The target was the Bacillibactin transport regulator from Bacteroidaceae.

Target sequence: MGEVNKVRKAKDSEKIKNLVDQWVRNKEYLMHDIGVEKLGKVLGINRTYISNYINDTYQTNFNTWIHKMRIAEAQRLIMENPQTALGQIASMTGYTDQAHFCKQFRVVTGTSPTKWRKENADN

Starting minibinder: SLLDRAIAGYSPAQRELWRAMDDLFKVRYGGFGSKAAYEAAYRRFERIYKKRKALSKSDQELVKNFLETIKELIARYQ

Modelled complex:
């Protein structure tokens, strides 16, 4: 790979990093209908480059990456307002199906949202 | 709406932020993006930022991030 191509490749990688990091800071993963195609469209980046960036940076695939971030936000929201119904937390974090939310919460944290709230949020 | 029910237990400032976020996502992902739409979103987040003392530090930073992002989106409409 020539020296010009190395500089272009490094700049492209930094651009992808900056745009994806900004997208994460804006919590756009909370949009219920998010996917790698839609992320690529709004950032102007080919989906393969996004998938490669996520695999390289986070050692995971796109869907697992999304659910990890959504569940981290769900944990924050539970701690902020422990009385909020779990169906409402699910809706705020991009899930239209509470059963799917509970499944992903267990996958990410190792326990149900109900048990996690009881063990981690004050009365 | 589903969002309004979900956020009913949150402070007025937090509810205003979540509504502004939801509306922005609808514009950006729904194909309704335009200079005027993003300028309106920018003014809305500016108003939220001016009242930021009612938000957590984390939410204040989130509003700053949105202002920066929307500014960049507006700039694409030369």
């Amino acid at each position: 790979m020539g020296e010009v191509n190395k500089v272009r490749k490094a700049k492209d990688s930094e651009k992808i990093k900056n745009l994806v990091d900004q997208w994460v800071r804006n919590k756009e993963y909370l949009m219920h209908d998010i996917g790698v195609e839609k992320l690529g469209k709004v950032l102007g980046i080919n989906r393969t480059y996004i998938s490669n960036y996520i695999n390289d940076t986070y050692q995971t695939n796109f869907n697992t990456w999304i659910h990890k971030m959504r569940i981290a936000e769900a944990q924050r929201l539970i701690m902020e307002n422990p009385q909020t119904a779990l169906g409402q937390i699910a809706s705020m974090t991009g899930y239209t199906d509470q059963a799917h939310f509970c499944k992903q919460f267990r996958v990410v944290t190792g326990t149900s949202p109900t048990k996690w709230r009881k063990e981690n949020a004050d009365n | 709406s589903l969002l309004d029910r979900a956020i009913a237990g949150y402070s007025p400032a937090q509810r205003e932020l979540w509504r502004a976020m939801d509306d922005l996502f609808k514009v950006r992902y729904g194909g309704f993006g335009s200079k005027a739409a993003y300028e309106a979103a920018y003014r809305r987040f500016e108003r939220i930022y001016k009242k930021r003392k009612a938000l957590s530090k984390s939410d204040q930073e989130l509003v700053k991030n949105f202002l920066e992002t929307i500014k960049e989106l507006i700039a694409r409409y030369q």

Every structure and effect described here came from computational prediction, not measurement.

Round 1 made the change S58E in binder helix 4, where the serine had no consistent contact with the target. The variant was predicted to bind better and became the parent. Glu58 found no regular partner either, so local contacts did not explain the gain, although binder Tyr10 picked up a hydrogen bond and packing with target Thr84.

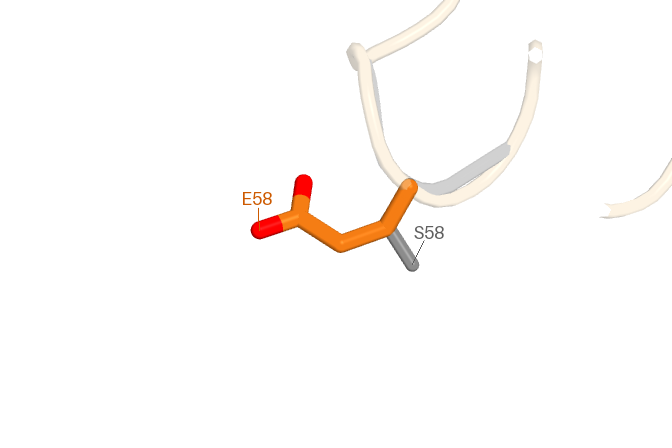
S58E, with the old side chain gray and the new one orange; target residues, otherwise blue, are too distant to appear. These views use one predicted model apiece and draw its polar contacts as dashes; some don't hold up in repeat predictions, and the text doesn't count them.

Round 2 tried F66Q in helix 4, replacing a ring that lay against target Asn26. The calculation strongly disfavored it. Gln66 stayed against Asn26 and added hydrogen bonds to it, but these apparently could not make up for losing a hydrophobic side chain.

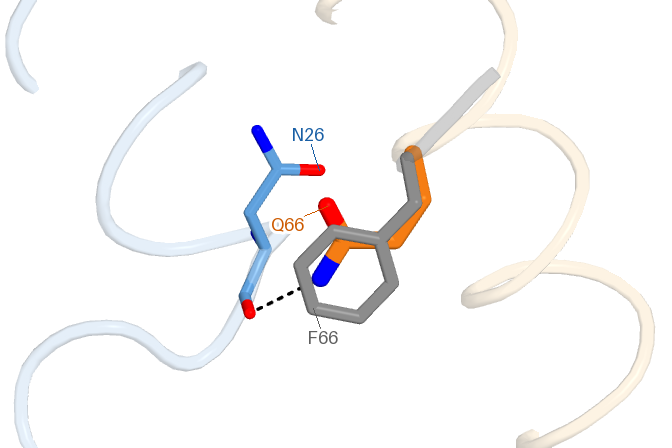
F66Q beside target Asn26.

Round 3 combined Y10F and L24F. Binder loop residue Tyr10 had touched target Leu77, Asn81, Thr84 and Met92, hydrogen bonding to Thr84 and the Leu77 backbone, while Leu24 in helix 2 had no regular partner. The pair gave a better predicted binder and was carried forward. Phe10 still met Asn81, Thr84 and Met92 without those bonds, and Phe24 grazed target Glu28. The hydroxyl seemed dispensable, but neither change could be credited alone.

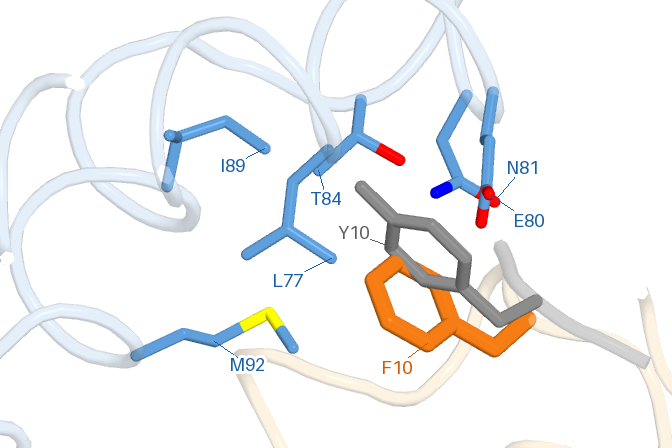
Y10F among target Leu77, Asn81, Thr84 and Met92.

Round 4 used E72K to reverse the charge of a helix 4 residue that hydrogen bonded to target Gln22. Predicted binding was about the same, and the parent stayed. Lys72 also bonded to Gln22, plausibly because a neutral amide can partner either charge.

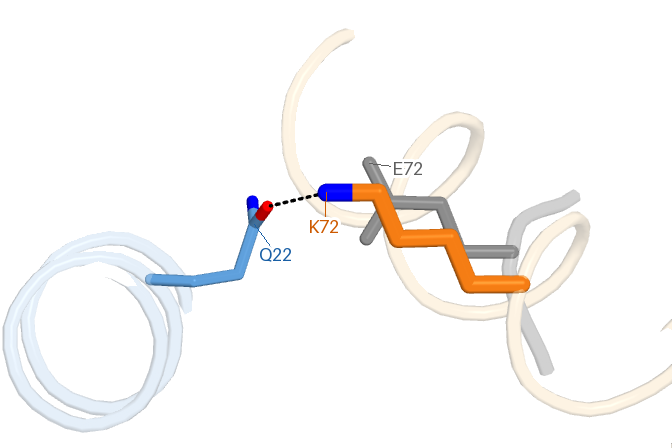
E72K beside target Gln22.

In round 5, T69E replaced a helix 4 threonine that sat against target Gln22 and Asn26 and hydrogen bonded to the latter. This was a far poorer predicted binder. Glu69 kept the bond but brought its carboxylate near target Glu28, making repulsion a likely cause.

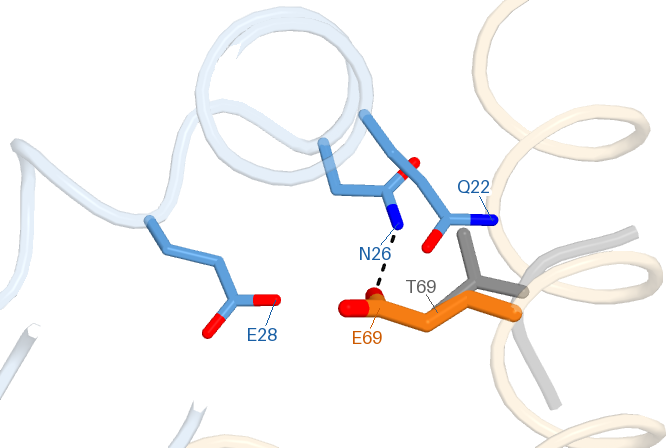
T69E with target Gln22, Asn26 and Glu28.

Round 6 made R28F in helix 2, where the arginine had formed a salt bridge with target Glu28 and leaned on Val42. The variant was predicted to bind worse. Phe28 retained only the Val42 contact, suggesting that nonpolar packing could not replace the charge pair.

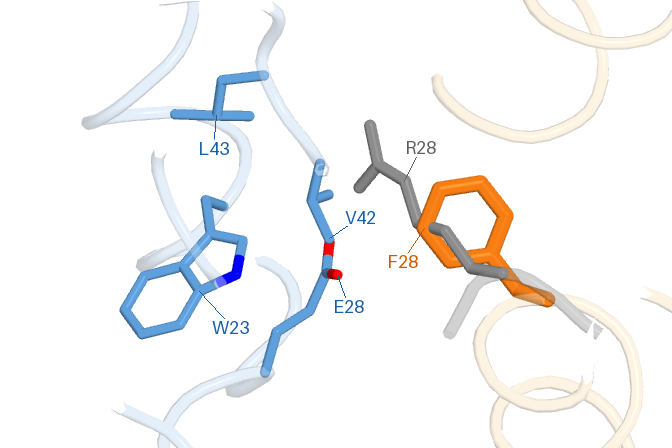
R28F with target Trp23, Glu28, Val42 and Leu43.

Round 7 paired F10A with E58S. Binder Phe10 had contacted target Asn81, Thr84 and Met92. In this parent, Glu58 formed salt bridges with target Lys27 and Arg76 while lying near the acidic Glu73 and Glu80. The calculation had no real preference, so the parent stood. Ala10 only brushed Asn81 and Thr84, and Ser58 rested on Arg76. New contacts from binder Gln14 and Trp18 to Met92 may have compensated.

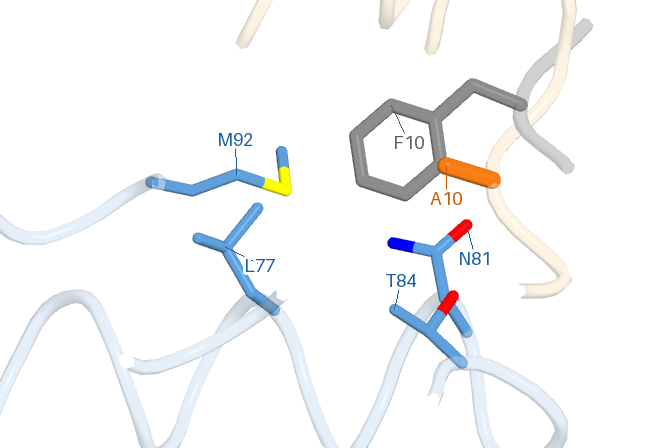
F10A with target Leu77, Asn81, Thr84 and Met92.

Round 8 tested E58S alone, removing the same bridging glutamate. Predicted binding was essentially unchanged, and the parent was kept. Ser58 just reached target Arg76. Perhaps the lost attraction was balanced by relief from the target's nearby acids.

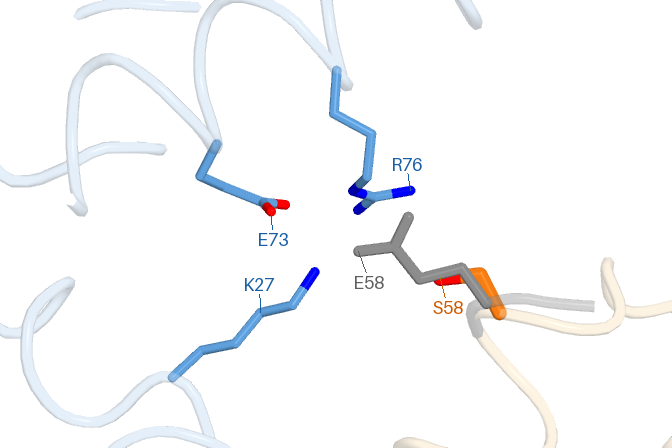
E58S with target Lys27, Glu73 and Arg76.

Round 9 combined E58S with K50A, at a helix 3 position that had no lasting target contact. The calculation rated it level with the parent, which stayed. Ser58 again skimmed target Arg76 and Ala50 engaged nothing, consistent with a position outside the interface.

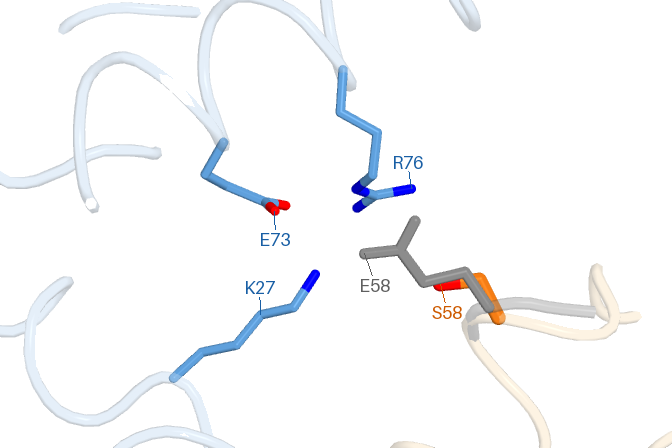
E58S, here made alongside K50A, with target Lys27, Glu73 and Arg76.

Round 10 brought R28K, E58K and E72M, replacing the binder's partners for target Glu28, for Lys27 and Arg76, and for Gln22, respectively. The set was disfavored. Lys28 preserved the salt bridge, but Lys58 and Met72 made only glancing contacts with Arg76 and Gln22. Putting a positive charge near two basic target residues may have hurt, though no change was isolated.

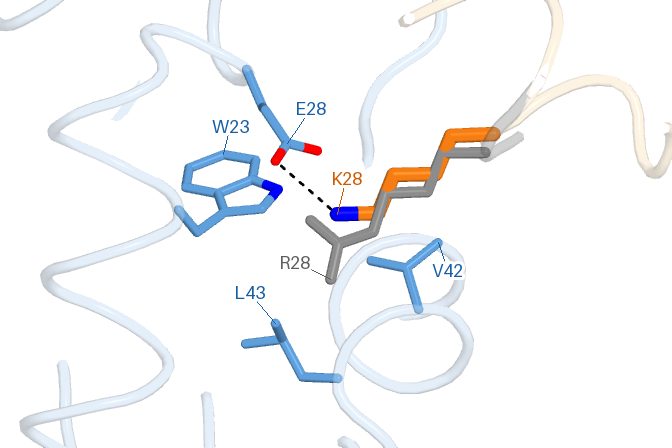
R28K with target Trp23, Glu28, Val42 and Leu43.

Round 11 made Y29S, D59M and E72N. Tyr29 in helix 2 had hydrogen bonded to target Trp23 and Glu28 and nestled against Met31, Ile34, Lys38 and Val42. In helix 4, Asp59 had paired with target Arg76, and Glu72 with Gln22. The variant was predicted to bind far worse. Ser29 reached only Met31, Met59 lost the salt bridge, and Asn72 hardly met Gln22. Emptying the tyrosine's site was a plausible cause, but the other losses could have contributed.

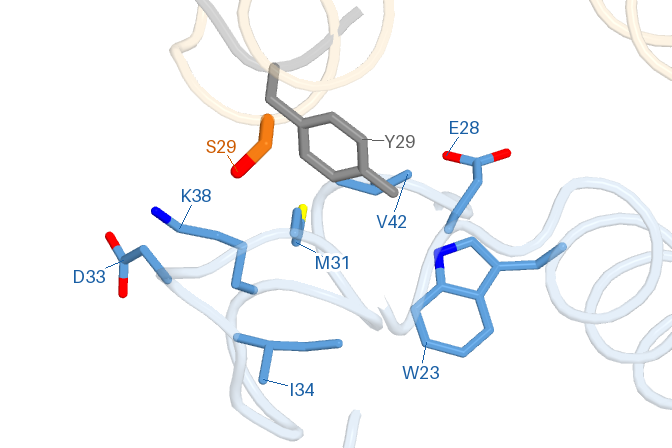
Y29S with target Trp23, Glu28, Met31, Ile34, Lys38 and Val42.

Round 12 made Q14F, W18R and F66L. In helix 2, Gln14 had brushed target Glu80 and Asn81, and Trp18 had covered Leu30, Leu77 and Met92. Binder Phe66 had rested on target Asn26. The calculation favored this set, and it became the parent. Phe14 now lay against Leu77 and Met92, Arg18 touched Met92 and hydrogen bonded to its backbone, and Leu66 kept the Asn26 contact. Binder Ala6 and Ala8 also gained backbone bonds to target Gln88. Phe14 may have taken over the tryptophan's hydrophobic role, although the gain belonged to the whole set.

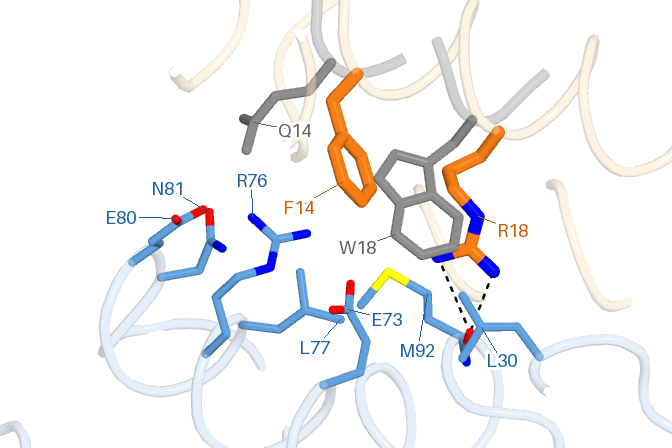
W18R and Q14F with target Leu30, Leu77, Glu80, Asn81 and Met92.

Round 13 tried R28D and E58D, at the positions bridging to target Glu28 and to Lys27 and Arg76. A much poorer predicted binder resulted. Asp58 kept both bridges, whereas Asp28 lost the target Val42 contact and faced Glu28 with a matching charge. Turning that attraction into repulsion was the likelier problem.

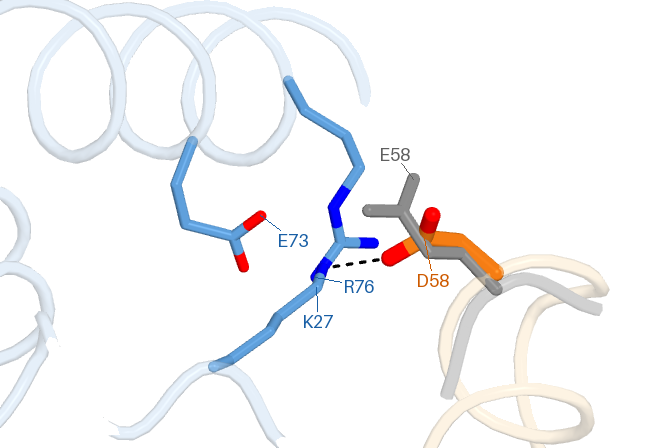
E58D with target Lys27, Glu73 and Arg76.

Round 14 combined R5N, A6L and F25Y. In helix 1, Arg5 had grazed target Gln88 and Ala6 had bonded to it through the backbone, while Phe25 in helix 2 had lain against target Glu28 and Met31. Predicted binding hardly moved, and the parent remained. Asn5 and Leu6 disengaged, while Tyr25 kept the ring's contacts and hydrogen bonded to the target Lys27 backbone. These effects may have been small or may have cancelled.

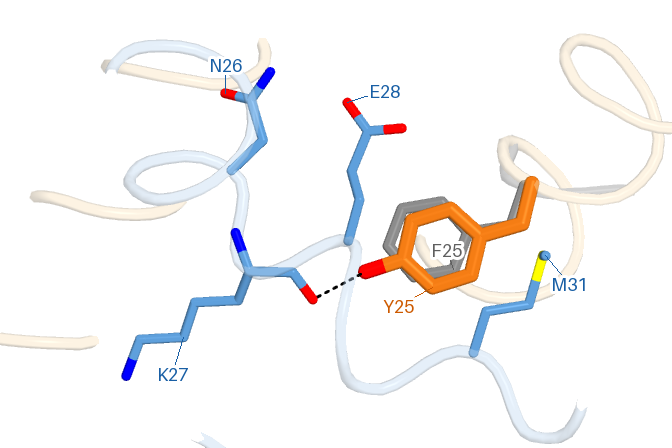
F25Y with target Asn26, Lys27, Glu28 and Met31.

In round 15, R18I replaced the arginine bonded to the backbone of target Met92. The variant was predicted to bind about equally well and was not adopted. Ile18 had no persistent partner, suggesting that the arginine's contacts mattered little, perhaps because binder Phe14 already covered that patch.

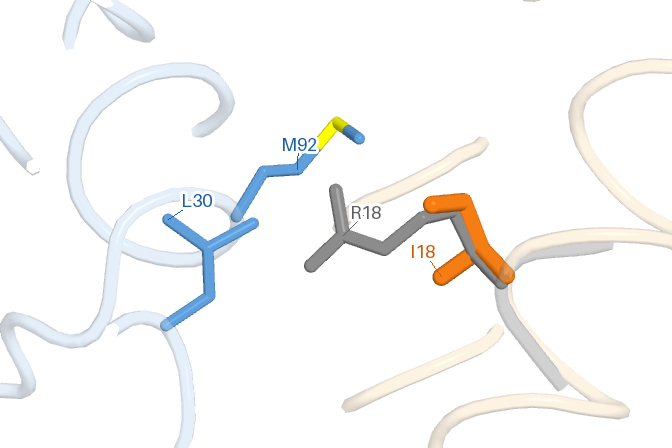
R18I with target Leu30 and Met92.

Round 16 made F25Q, Y29V and D59E. Both binder rings had contacted target Glu28 and Met31, with Tyr29 also reaching Trp23, Ile34, Lys38 and Val42, and Asp59 had bridged to target Arg76. The calculation disfavored the combination. Gln25 held only Met31, Val29 skimmed Lys38 and Val42 without hydrogen bonds, and Glu59 lost the bridge. This again hinted that Tyr29 mattered, although both rounds that replaced it also replaced Asp59.

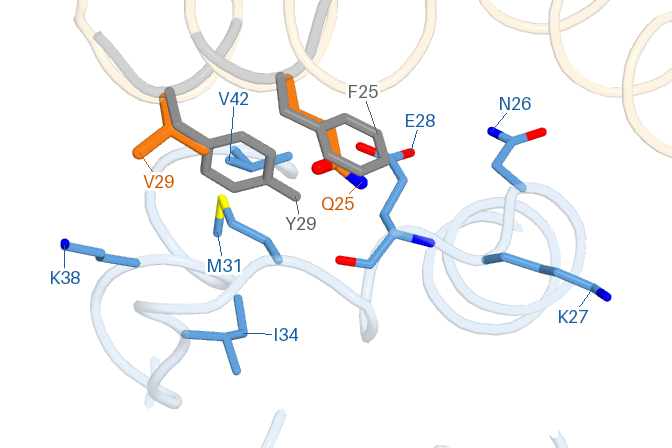
Y29V and F25Q with target Glu28, Met31, Ile34, Lys38 and Val42.

Round 17 tried R5Y, F10L and S56H. Binder Arg5 had lightly touched target Gln88, Phe10 had met target Asn81, Thr84 and Met92, and loop residue Ser56 had hydrogen bonded to target Arg76. It was a comparable predicted binder, so the parent stayed. Tyr5 had no partner, His56 leaned on target Glu80, and the backbone bonds to Gln88 disappeared. Leu10 kept the ring's contacts, suggesting that an aliphatic side chain could serve there.

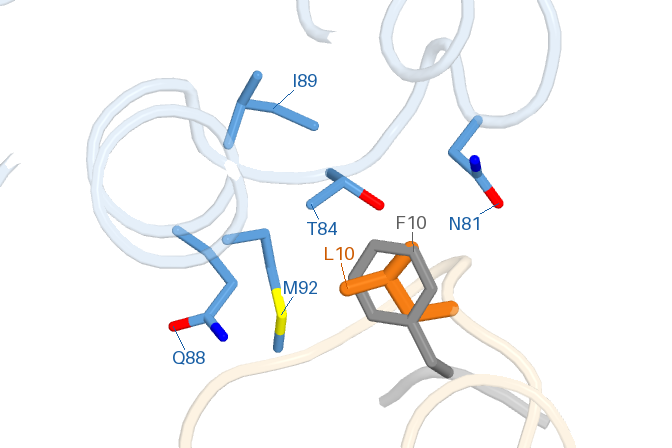
F10L with target Asn81, Thr84, Gln88, Ile89 and Met92.

Round 18 made S56W alone, again replacing the serine bonded to target Arg76. The calculation was indifferent, and the change was not kept. Trp56 lay against target Glu80 and hydrogen bonded to it, apparently an even trade.

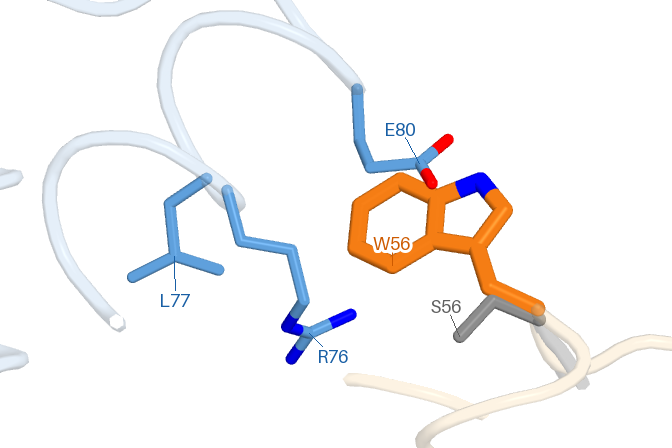
S56W with target Arg76, Leu77 and Glu80.

The best design overall came from round 12 and carried Y10F, Q14F, W18R, L24F, S58E and F66L. It was predicted to bind far better than the start, with a confidently modelled interface.

Final sequence: SLLDRAIAGFSPAFRELRRAMDDFFKVRYGGFGSKAAYEAAYRRFERIYKKRKALSKEDQELVKNLLETIKELIARYQ

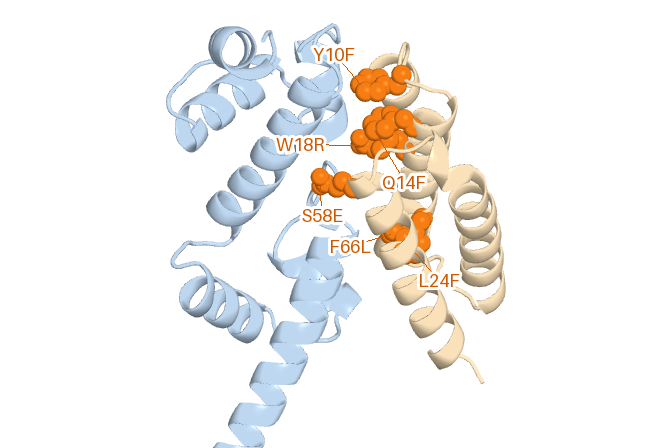
The final complex, with the target pale blue, the binder pale orange and side chains that differ from the start as orange spheres.

Against this target, the predictions favored nonpolar cover for its Leu77 and Met92 patch, supplied by binder Ile7, Phe10 and Phe14, though position 10 tolerated smaller residues. Around target Glu28, Met31 and Val42, they favored a positive charge at binder position 28 and, judging from combined changes, an aromatic ring at 25 and a hydrogen-bonding tyrosine at 29. Beside target Asn26, they preferred a hydrophobic residue at binder position 66 and the small, neutral threonine at 69. Binder Asp59 looked worth keeping opposite target Arg76, while Glu58 helped early but was later dispensable, and positions 18, 56 and 72 accepted quite different side chains. The calculation disfavored designs that put acids near target Glu28, placed polar glutamine at binder position 66, or shrank binder Tyr29.